The target was a PemK/MazF family toxin from Leucobacter, part of a type II toxin-antitoxin system.

Target sequence: MRGSADERTSPGRLGADATRDLTAAGIRRLRFDYAPHPDGDPDPGEVVWTWVPYVENDGRGKDRPVLIVARIDAETVAGCYLSTKHREGFVSVGTGGWDSQGRESFLSPERVLRISHAGMRREGHEIDRDRFVSAARAIAGRHGMRG

The starting design was a helical minibinder of 70 residues.

Starting sequence: SEERLQELILEFLRQNRDYPSEDFLQDIYFSALSALASGETAEEFIERVKPSEKEREFVRRLFEFVRRNQ

Backbone model:
Amino acid sequence: MRGSADERTSPGRLGADATRDLTAAGIRRLRFDYAPHPDGDPDPGEVVWTWVPYVENDGRGKDRPVLIVARIDAETVAGCYLSTKHREGFVSVGTGGWDSQGRESFLSPERVLRISHAGMRREGHEIDRDRFVSAARAIAGRHGMRG
Amino acid sequence: SEERLQELILEFLRQNRDYPSEDFLQDIYFSALSALASGETAEEFIERVKPSEKEREFVRRLFEFVRRNQ
């Protein structure tokens, strides 16, 4: 029952804290500032886990590692999911403890997710500044963010 | 008509949920939408994206589905 318990305990799956895609307007308002911070709040540069809904928006989804790329407000952040598969347009974020097999991870810049603090599981993993800047640049380029 | 393309792609995905790579379907949704909107052919998309053999078959089916239903 570990898989069923894990699915049931995947934060951000249901309710008020459900993970969802940001609107285009929401994405345009983001600022990508690398700011890991010892105060305990989830900050840009941290890798967290949350439920990522499938694009069909039919209740299906998957618990995935997500790089936090921006704050939205006091209790929500923006993030992009990580994959071990390198697709066109994805950006390497290196390796880290979020992948138990030590595989390289790649950020998808297409979907920018809104994640509540209550809708994530944190294990304290972070990427370095260089990788964060590369990811932020890819997201900004994909969404035409210049102000 | 981008809304029309979105509707068609989502309909195809719902009809084909059991294809071998859920990650591929989720990863390529937006690039496929962009390609279809710009008039890129299935073969042009395949050459650029370089999907696996099973993924190529899925792409061809998707592009044909959209073409038939526009």
């Amino acid at each position: 029952m570990r898989g069923s318990a894990d699915e049931r305990t995947s934060p951000g799956r249901l309710g008020a804290d459900a993970t969802r895609d940001l609107t285009a307007a929401g994405i345009r308002r983001l600022r990508f500032d690398y700011a890991p911070h010892p105060d305990g709040d989830p900050d840009p540069g941290e890798v967290v886990w949350t439920w990522v809904p499938y694009v069909e928006n039919d209740g299906r989804g998957k618990d995935r590692p997500v790089l936090i790329v921006a704050r939205i407000d006091a209790e929500t952040v923006a993030g992009c999911y990580l994959s071990t598969k390198h697709r066109e347009g994805f950006v390497s974020v290196g390796t880290g403890g979020w992948d138990s097999q030590g595989r390289e991870s790649f950020l998808s810049p297409e979907r920018v997710l809104r994640i509540s603090h209550a809708g994530m599981r944190r294990e304290g993993h972070e990427i370095d500044r260089d990788r964060f800047v590369s990811a932020a640049r890819a997201i900004a380029g994909r969404h035409g963010m210049r102000g | 008509s981008e809304e029309r393309l979105q509707e068609l792609i989502l309909e195809f995905l719902r009809q084909n949920r059991d294809y071998p790579s859920e990650d591929f379907l989720q990863d390529i949704y937006f690039s496929a939408l962009s390609a279809l909107a710009s008039g890129e052919t299935a073969e042009e998309f395949i050459e650029r994206v370089k999907p696996s053999e099973k993924e190529r078959e899925f792409v061809r089916r998707l592009f044909e589905f959209v073409r038939r239903n526009q």

The site on the target combined strand residues P53, Y54, K62, R64, Y81 and S83 with loop residues V55, E56, D58, R60, R87, E88, F90, E110 and R111, placing charges of both signs among aromatic and aliphatic groups. All structures and effects on binding described here were computed, so they are presumably reasonable guesses rather than measurements. Each candidate carried one substitution in the binder and was compared with the best design so far.

The first candidate carried Q26R in helix 2. The binder's Q26 had rested against the target's Y54 and hydrogen-bonded to E56 and the backbone of V55. The substitution was predicted to diminish binding sharply, and the starting design was retained. No reliable bound arrangement emerged. Arginine is longer than glutamine and its side chain only donates hydrogen bonds, so it may have been unable to reproduce that fit.

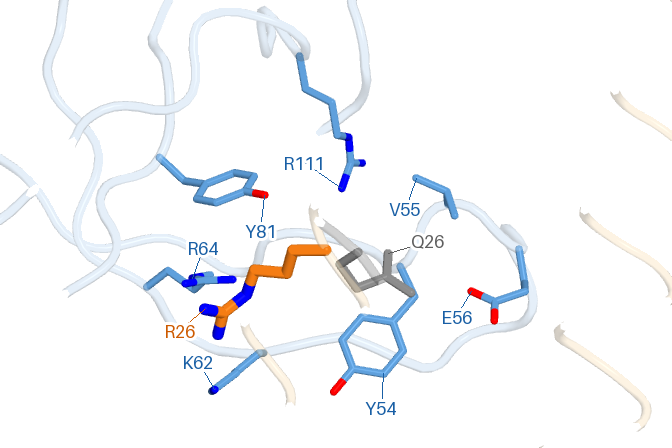
Q26R, laid onto the earlier design's pose near target Y54, V55 and E56, with the old side chain gray, the new one orange and target residues blue. Here and below, any dashes link polar atoms that lie close in one sampled model; the text counts only contacts that most of the models share.

V49I altered a helix 3 residue that had only grazed the target's E88. This candidate was expected to be a stronger binder and became the best design so far. Isoleucine settled against E88, its extra carbon probably closing a small gap. Even a charged residue such as glutamate has a hydrocarbon stretch that a nonpolar neighbor can cover.

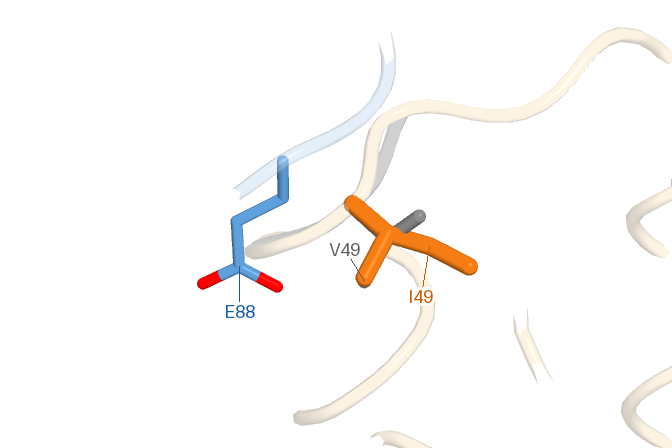
V49I beside the target's E88.

I49K then replaced that isoleucine, which lay against the target's E88, with lysine. It was predicted to be very harmful, and I49 stayed. The complex could not be modelled with confidence. Although lysine might seem a natural partner for glutamate, the position probably needed a compact nonpolar group, either for the interface or for the binder's own fold.

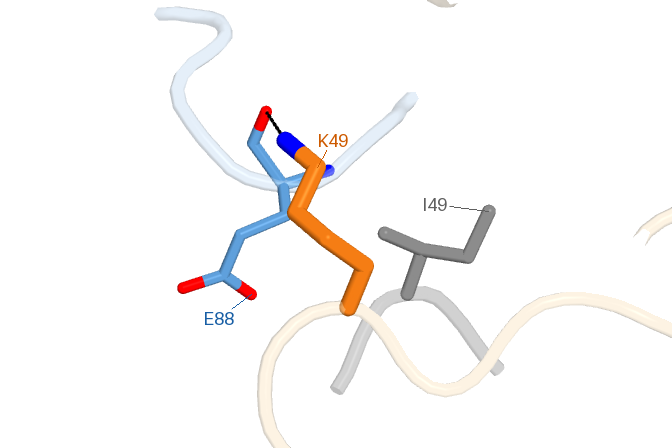
I49K with the target's E88.

In helix 2, E22Q removed the charge from a glutamate that had leaned on the target's Y54, hydrogen-bonded to it and formed a salt bridge with R60. A large boost to binding was predicted, and Q22 was carried forward. Glutamine still lay against Y54 and now hydrogen-bonded to R60. With the acidic E56 also nearby, a neutral amide may have kept a useful polar contact while avoiding repulsion.

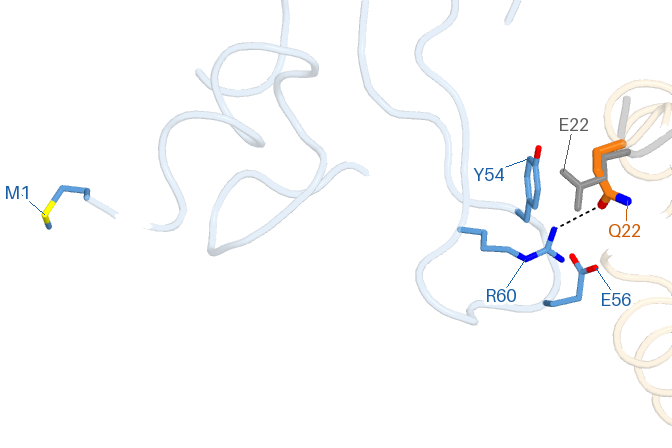
E22Q among target residues Y54, E56 and R60.

R68E reversed a charge in helix 4, where the arginine had made no lasting contact with the target. The substitution was predicted to be harmless, leaving binding about the same, and was not adopted. Glutamate found no steady partner either, which suggested that this position lay too far from the interface for its charge to matter much.

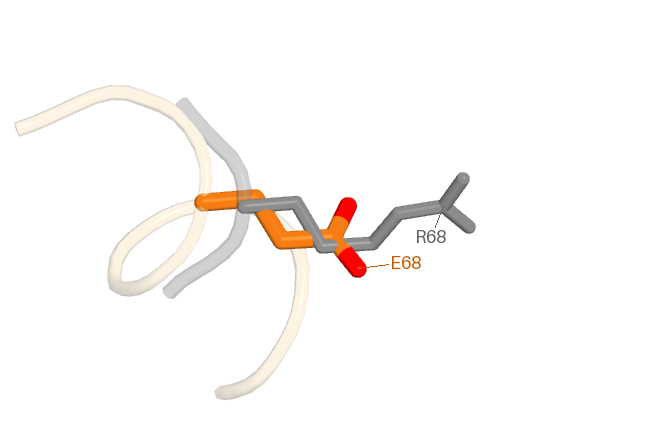
R68E, with no target residue close enough to be drawn.

Q22Y put an aromatic ring in place of the glutamine that touched the target's Y54 and hydrogen-bonded to R60. The candidate was expected to be a weaker binder, so Q22 remained. Tyrosine kept those contacts and added a hydrogen bond to E56, so the contacts alone did not explain the result. Perhaps the bulky, rigid ring fitted less comfortably than a flexible amide.

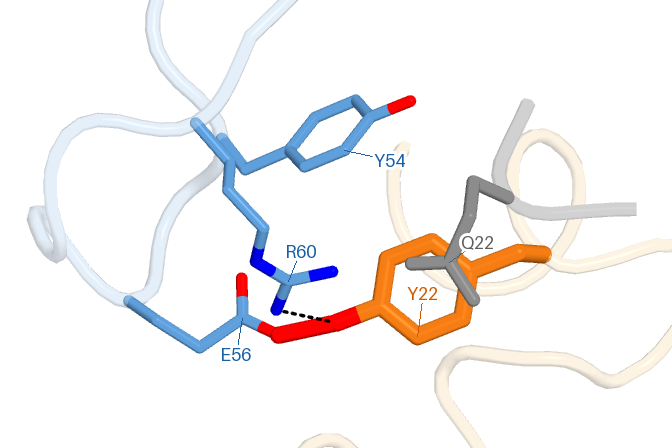
Q22Y near target residues Y54, E56 and R60.

Farther along helix 2, F30R replaced a phenylalanine that had nestled against the target's E110 and R111. This was predicted to diminish binding and was dropped. Arginine still touched E110, and the binder's S31 gained a hydrogen bond to that residue, but the contact with R111 disappeared. A neutral ring could presumably lie across both charged side chains, whereas arginine shared the charge of R111.

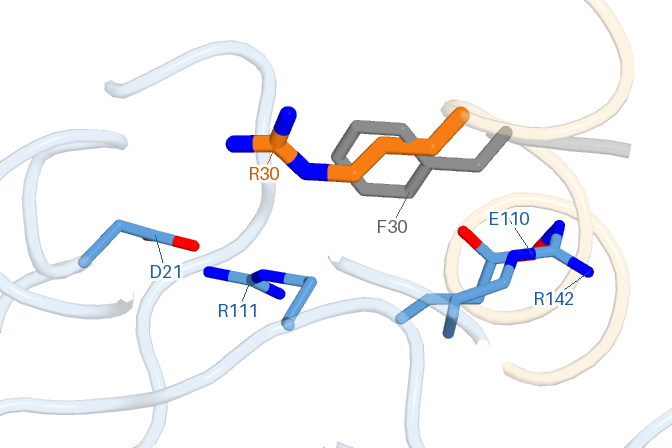
F30R with target residues including E110 and R111.

D23S, also in helix 2, exchanged the aspartate that formed a salt bridge with the target's K62 for serine. The prediction was for a much weaker binder, and D23 was kept. No dependable binding pose was found. Serine is short and uncharged, and the loss of attraction to K62 probably removed an important anchor on this basic part of the site.

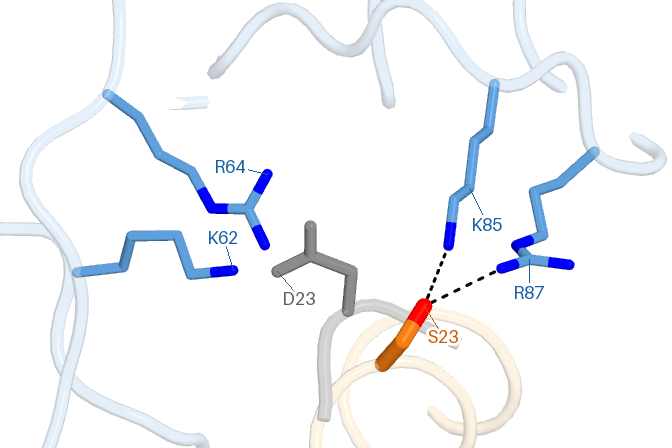
D23S near the target's K62, R64, K85 and R87.

Q26S shortened the glutamine that reached the target's Y54, E56 and V55 backbone. It was predicted to be strongly harmful and was set aside. S26 had none of those contacts, hydrogen-bonding instead through its own backbone to Y81. The binder's S31 gained hydrogen bonds to the target's E110, but L10 lost its contact with V55, and both R17 and Q22 lost theirs with R60. The binder appeared to have shifted once position 26 could no longer reach its partners.

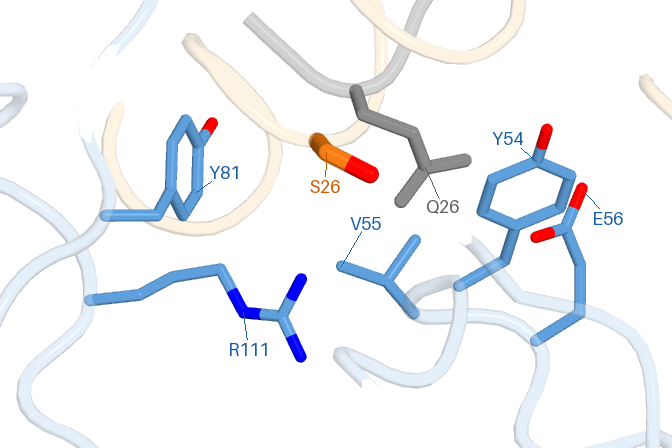
Q26S with target residues Y54, V55, E56, Y81 and R111.

In helix 3, R48I replaced an arginine that had lain alongside the target's E88 and formed a salt bridge with it. Binding was predicted to diminish greatly, so R48 stayed. Isoleucine made only glancing contact with E88, probably because it lacked both the reach and the charge. The side chain favored at neighboring position 49 did not suit position 48, even though both faced the same target residue.

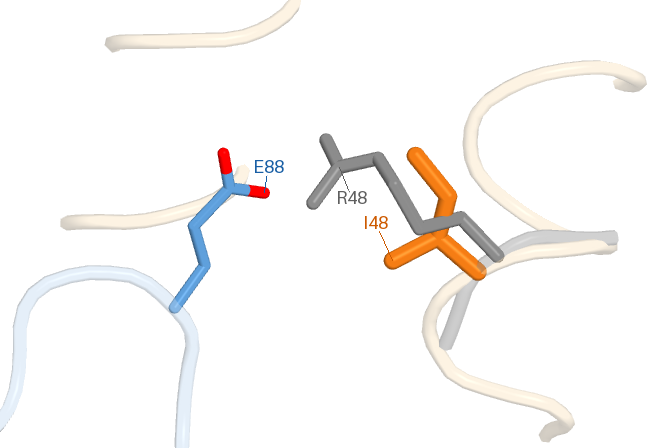
R48I beside the target's E88, with the old binder laid onto the new pose.

L13Y enlarged a helix 1 leucine that had rested on the target's E56. The substitution was predicted to be helpful, and this candidate became the best design so far, carrying Y13 along with Q22 and I49. Tyrosine covered V55 as well as E56, and the binder's R14 gained a hydrogen bond to the E56 backbone. The larger side chain probably seated helix 1 more snugly against this loop.

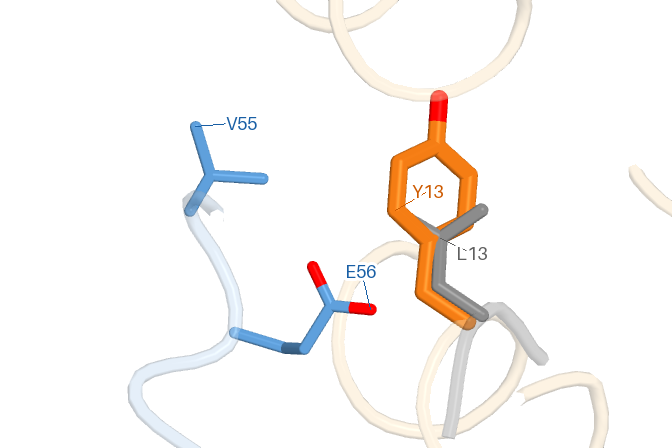
L13Y against the target's V55 and E56.

Q22K introduced a positive charge where glutamine had touched the target's Y54 and hydrogen-bonded to R60. This candidate was expected to be a weaker binder and was not taken forward. Lysine stayed against Y54 and made a salt bridge with E56, but it also sat close to the like charge of R60. That repulsion, together with the lost hydrogen bond, may have outweighed the new attraction.

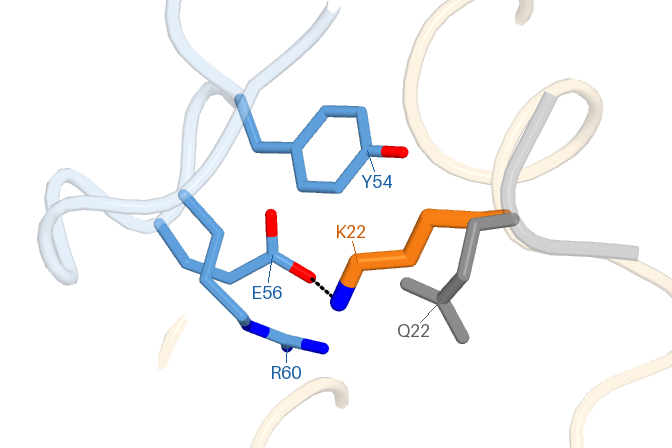
Q22K among target residues Y54, E56 and R60.

Y19L changed a tyrosine in the binder's loop between helices 1 and 2, where it had no persistent contact with the target. A drop in binding was predicted, and Y19 was retained. Leucine made no persistent contact either, so the interface offered no explanation. The tyrosine might have helped to shape the loop or to position the neighboring helices.

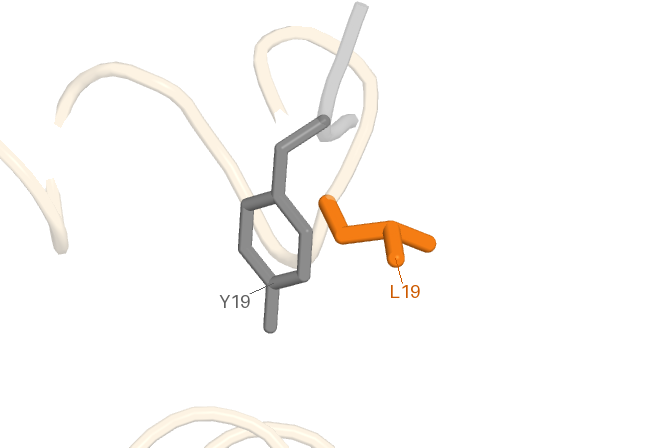
Y19L, with no target residue near enough to be shown.

Q26L swapped in a nonpolar side chain of similar size for the glutamine that lay against the target's Y54 and hydrogen-bonded to V55 and E56. It was predicted to be very harmful, leaving the best design so far unchanged. The binder could not be placed reliably on the target. Leucine's side chain cannot form hydrogen bonds, and together with the arginine and serine results this suggested that both the length and the amide of glutamine mattered.

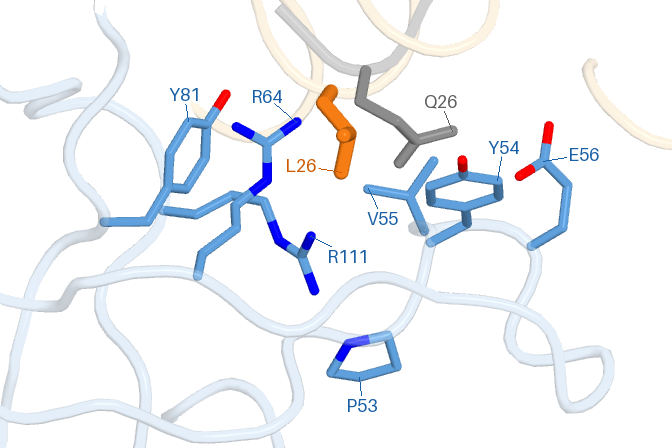
Q26L with surrounding target residues including Y54, V55 and E56.

Y13F removed just the hydroxyl from the tyrosine covering the target's V55 and E56. The substitution was predicted to diminish binding, so Y13 stayed. Phenylalanine still covered both residues, but a salt bridge between the binder's R17 and the target's D58 was lost. The hydroxyl had shown no hydrogen bond of its own to the target, so any benefit may have been indirect, perhaps through the positioning of nearby side chains.

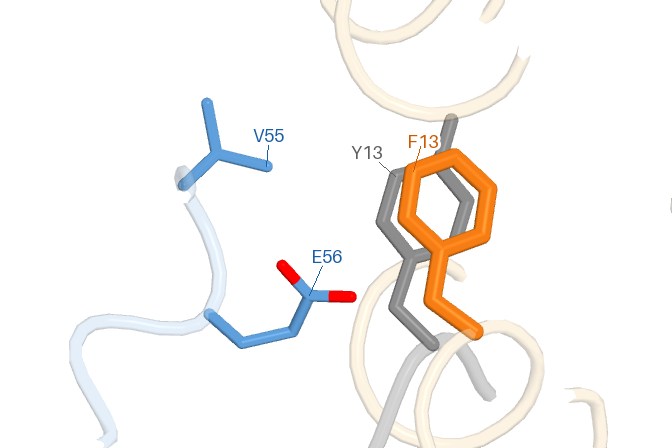
Y13F beside the target's V55 and E56.

Q22E restored the starting glutamate in place of the glutamine that contacted the target's Y54 and R60. The resulting candidate was expected to be a weaker binder, and Q22 was kept. Glutamate touched Y54 and regained the salt bridge with R60, but it lay near the like-charged E56, and the binder's R14 lost its hydrogen bond to the E56 backbone. As with lysine, a charge here seemed to attract one neighbor at the cost of repelling the other.

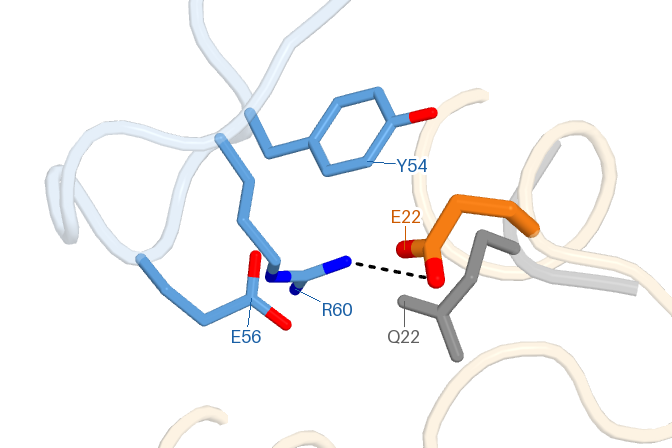
Q22E with target residues Y54, E56 and R60.

Y13V put a small, branched side chain where tyrosine had spanned the target's V55 and E56. It was predicted to diminish binding severely and was discarded. Valine scarcely reached E56, and the binder also lost the L10 contact with V55, the R14 hydrogen bond to E56 and the R17 salt bridge with D58. Without enough bulk at position 13, helix 1 and the loop after it probably loosened from the target.

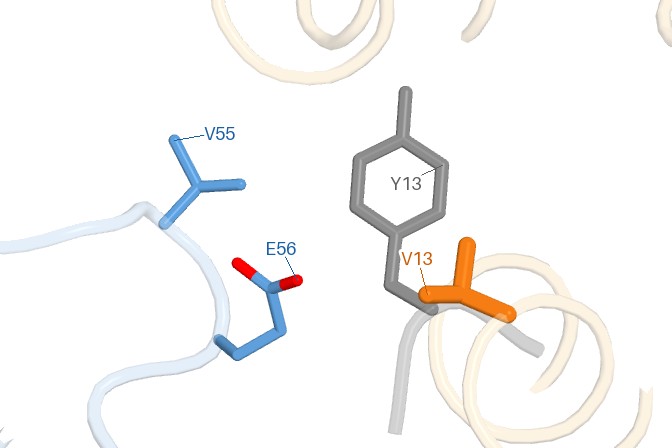
Y13V near the target's V55 and E56.

The best design overall combined L13Y, E22Q and V49I. It was expected to be a much stronger binder than the starting design, and its interface was predicted with confidence.

Final sequence: SEERLQELILEFYRQNRDYPSQDFLQDIYFSALSALASGETAEEFIERIKPSEKEREFVRRLFEFVRRNQ

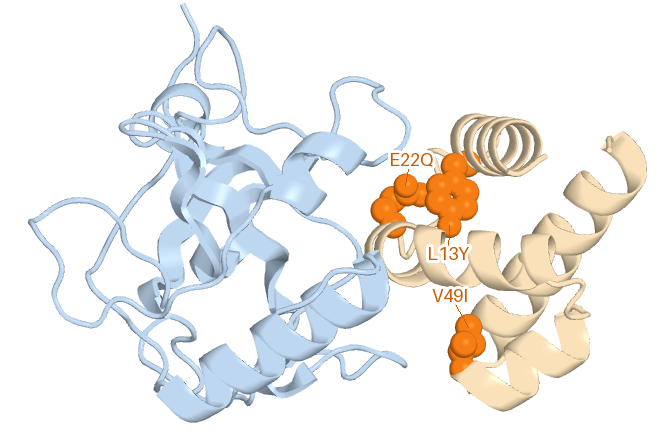
The whole final complex, with the target pale blue, the binder pale orange and the side chains that differ from the start as orange spheres.

Taken together, the predictions favored a binder anchored by helix 2. There they called for glutamine at position 26 to meet the target's Y54, V55 and E56, aspartate at 23 to pair with K62, a slim neutral amide at 22 near E56 and R60, and phenylalanine at 30 across E110 and R111. On the flanks, they favored tyrosine at 13 over V55 and E56, and arginine at 48 with nonpolar isoleucine at 49 against E88. The binder's L10, R14, R17, D27 and Y29 also contributed contacts, with D27 engaging the target's Y81, R87 and F90, but substitutions at these positions went untested.

The predictions argued against a charge of either sign or a bulky ring at 22, a positive charge at 30 or 49, and a small side chain at 13. They also disfavored giving up the salt bridges at 23 and 48, every replacement tried at 26, and leucine at 19 despite its lack of steady target contact. On this mixed surface, they favored side chains that suited all their neighbors over those that merely added a salt bridge or hydrogen bond.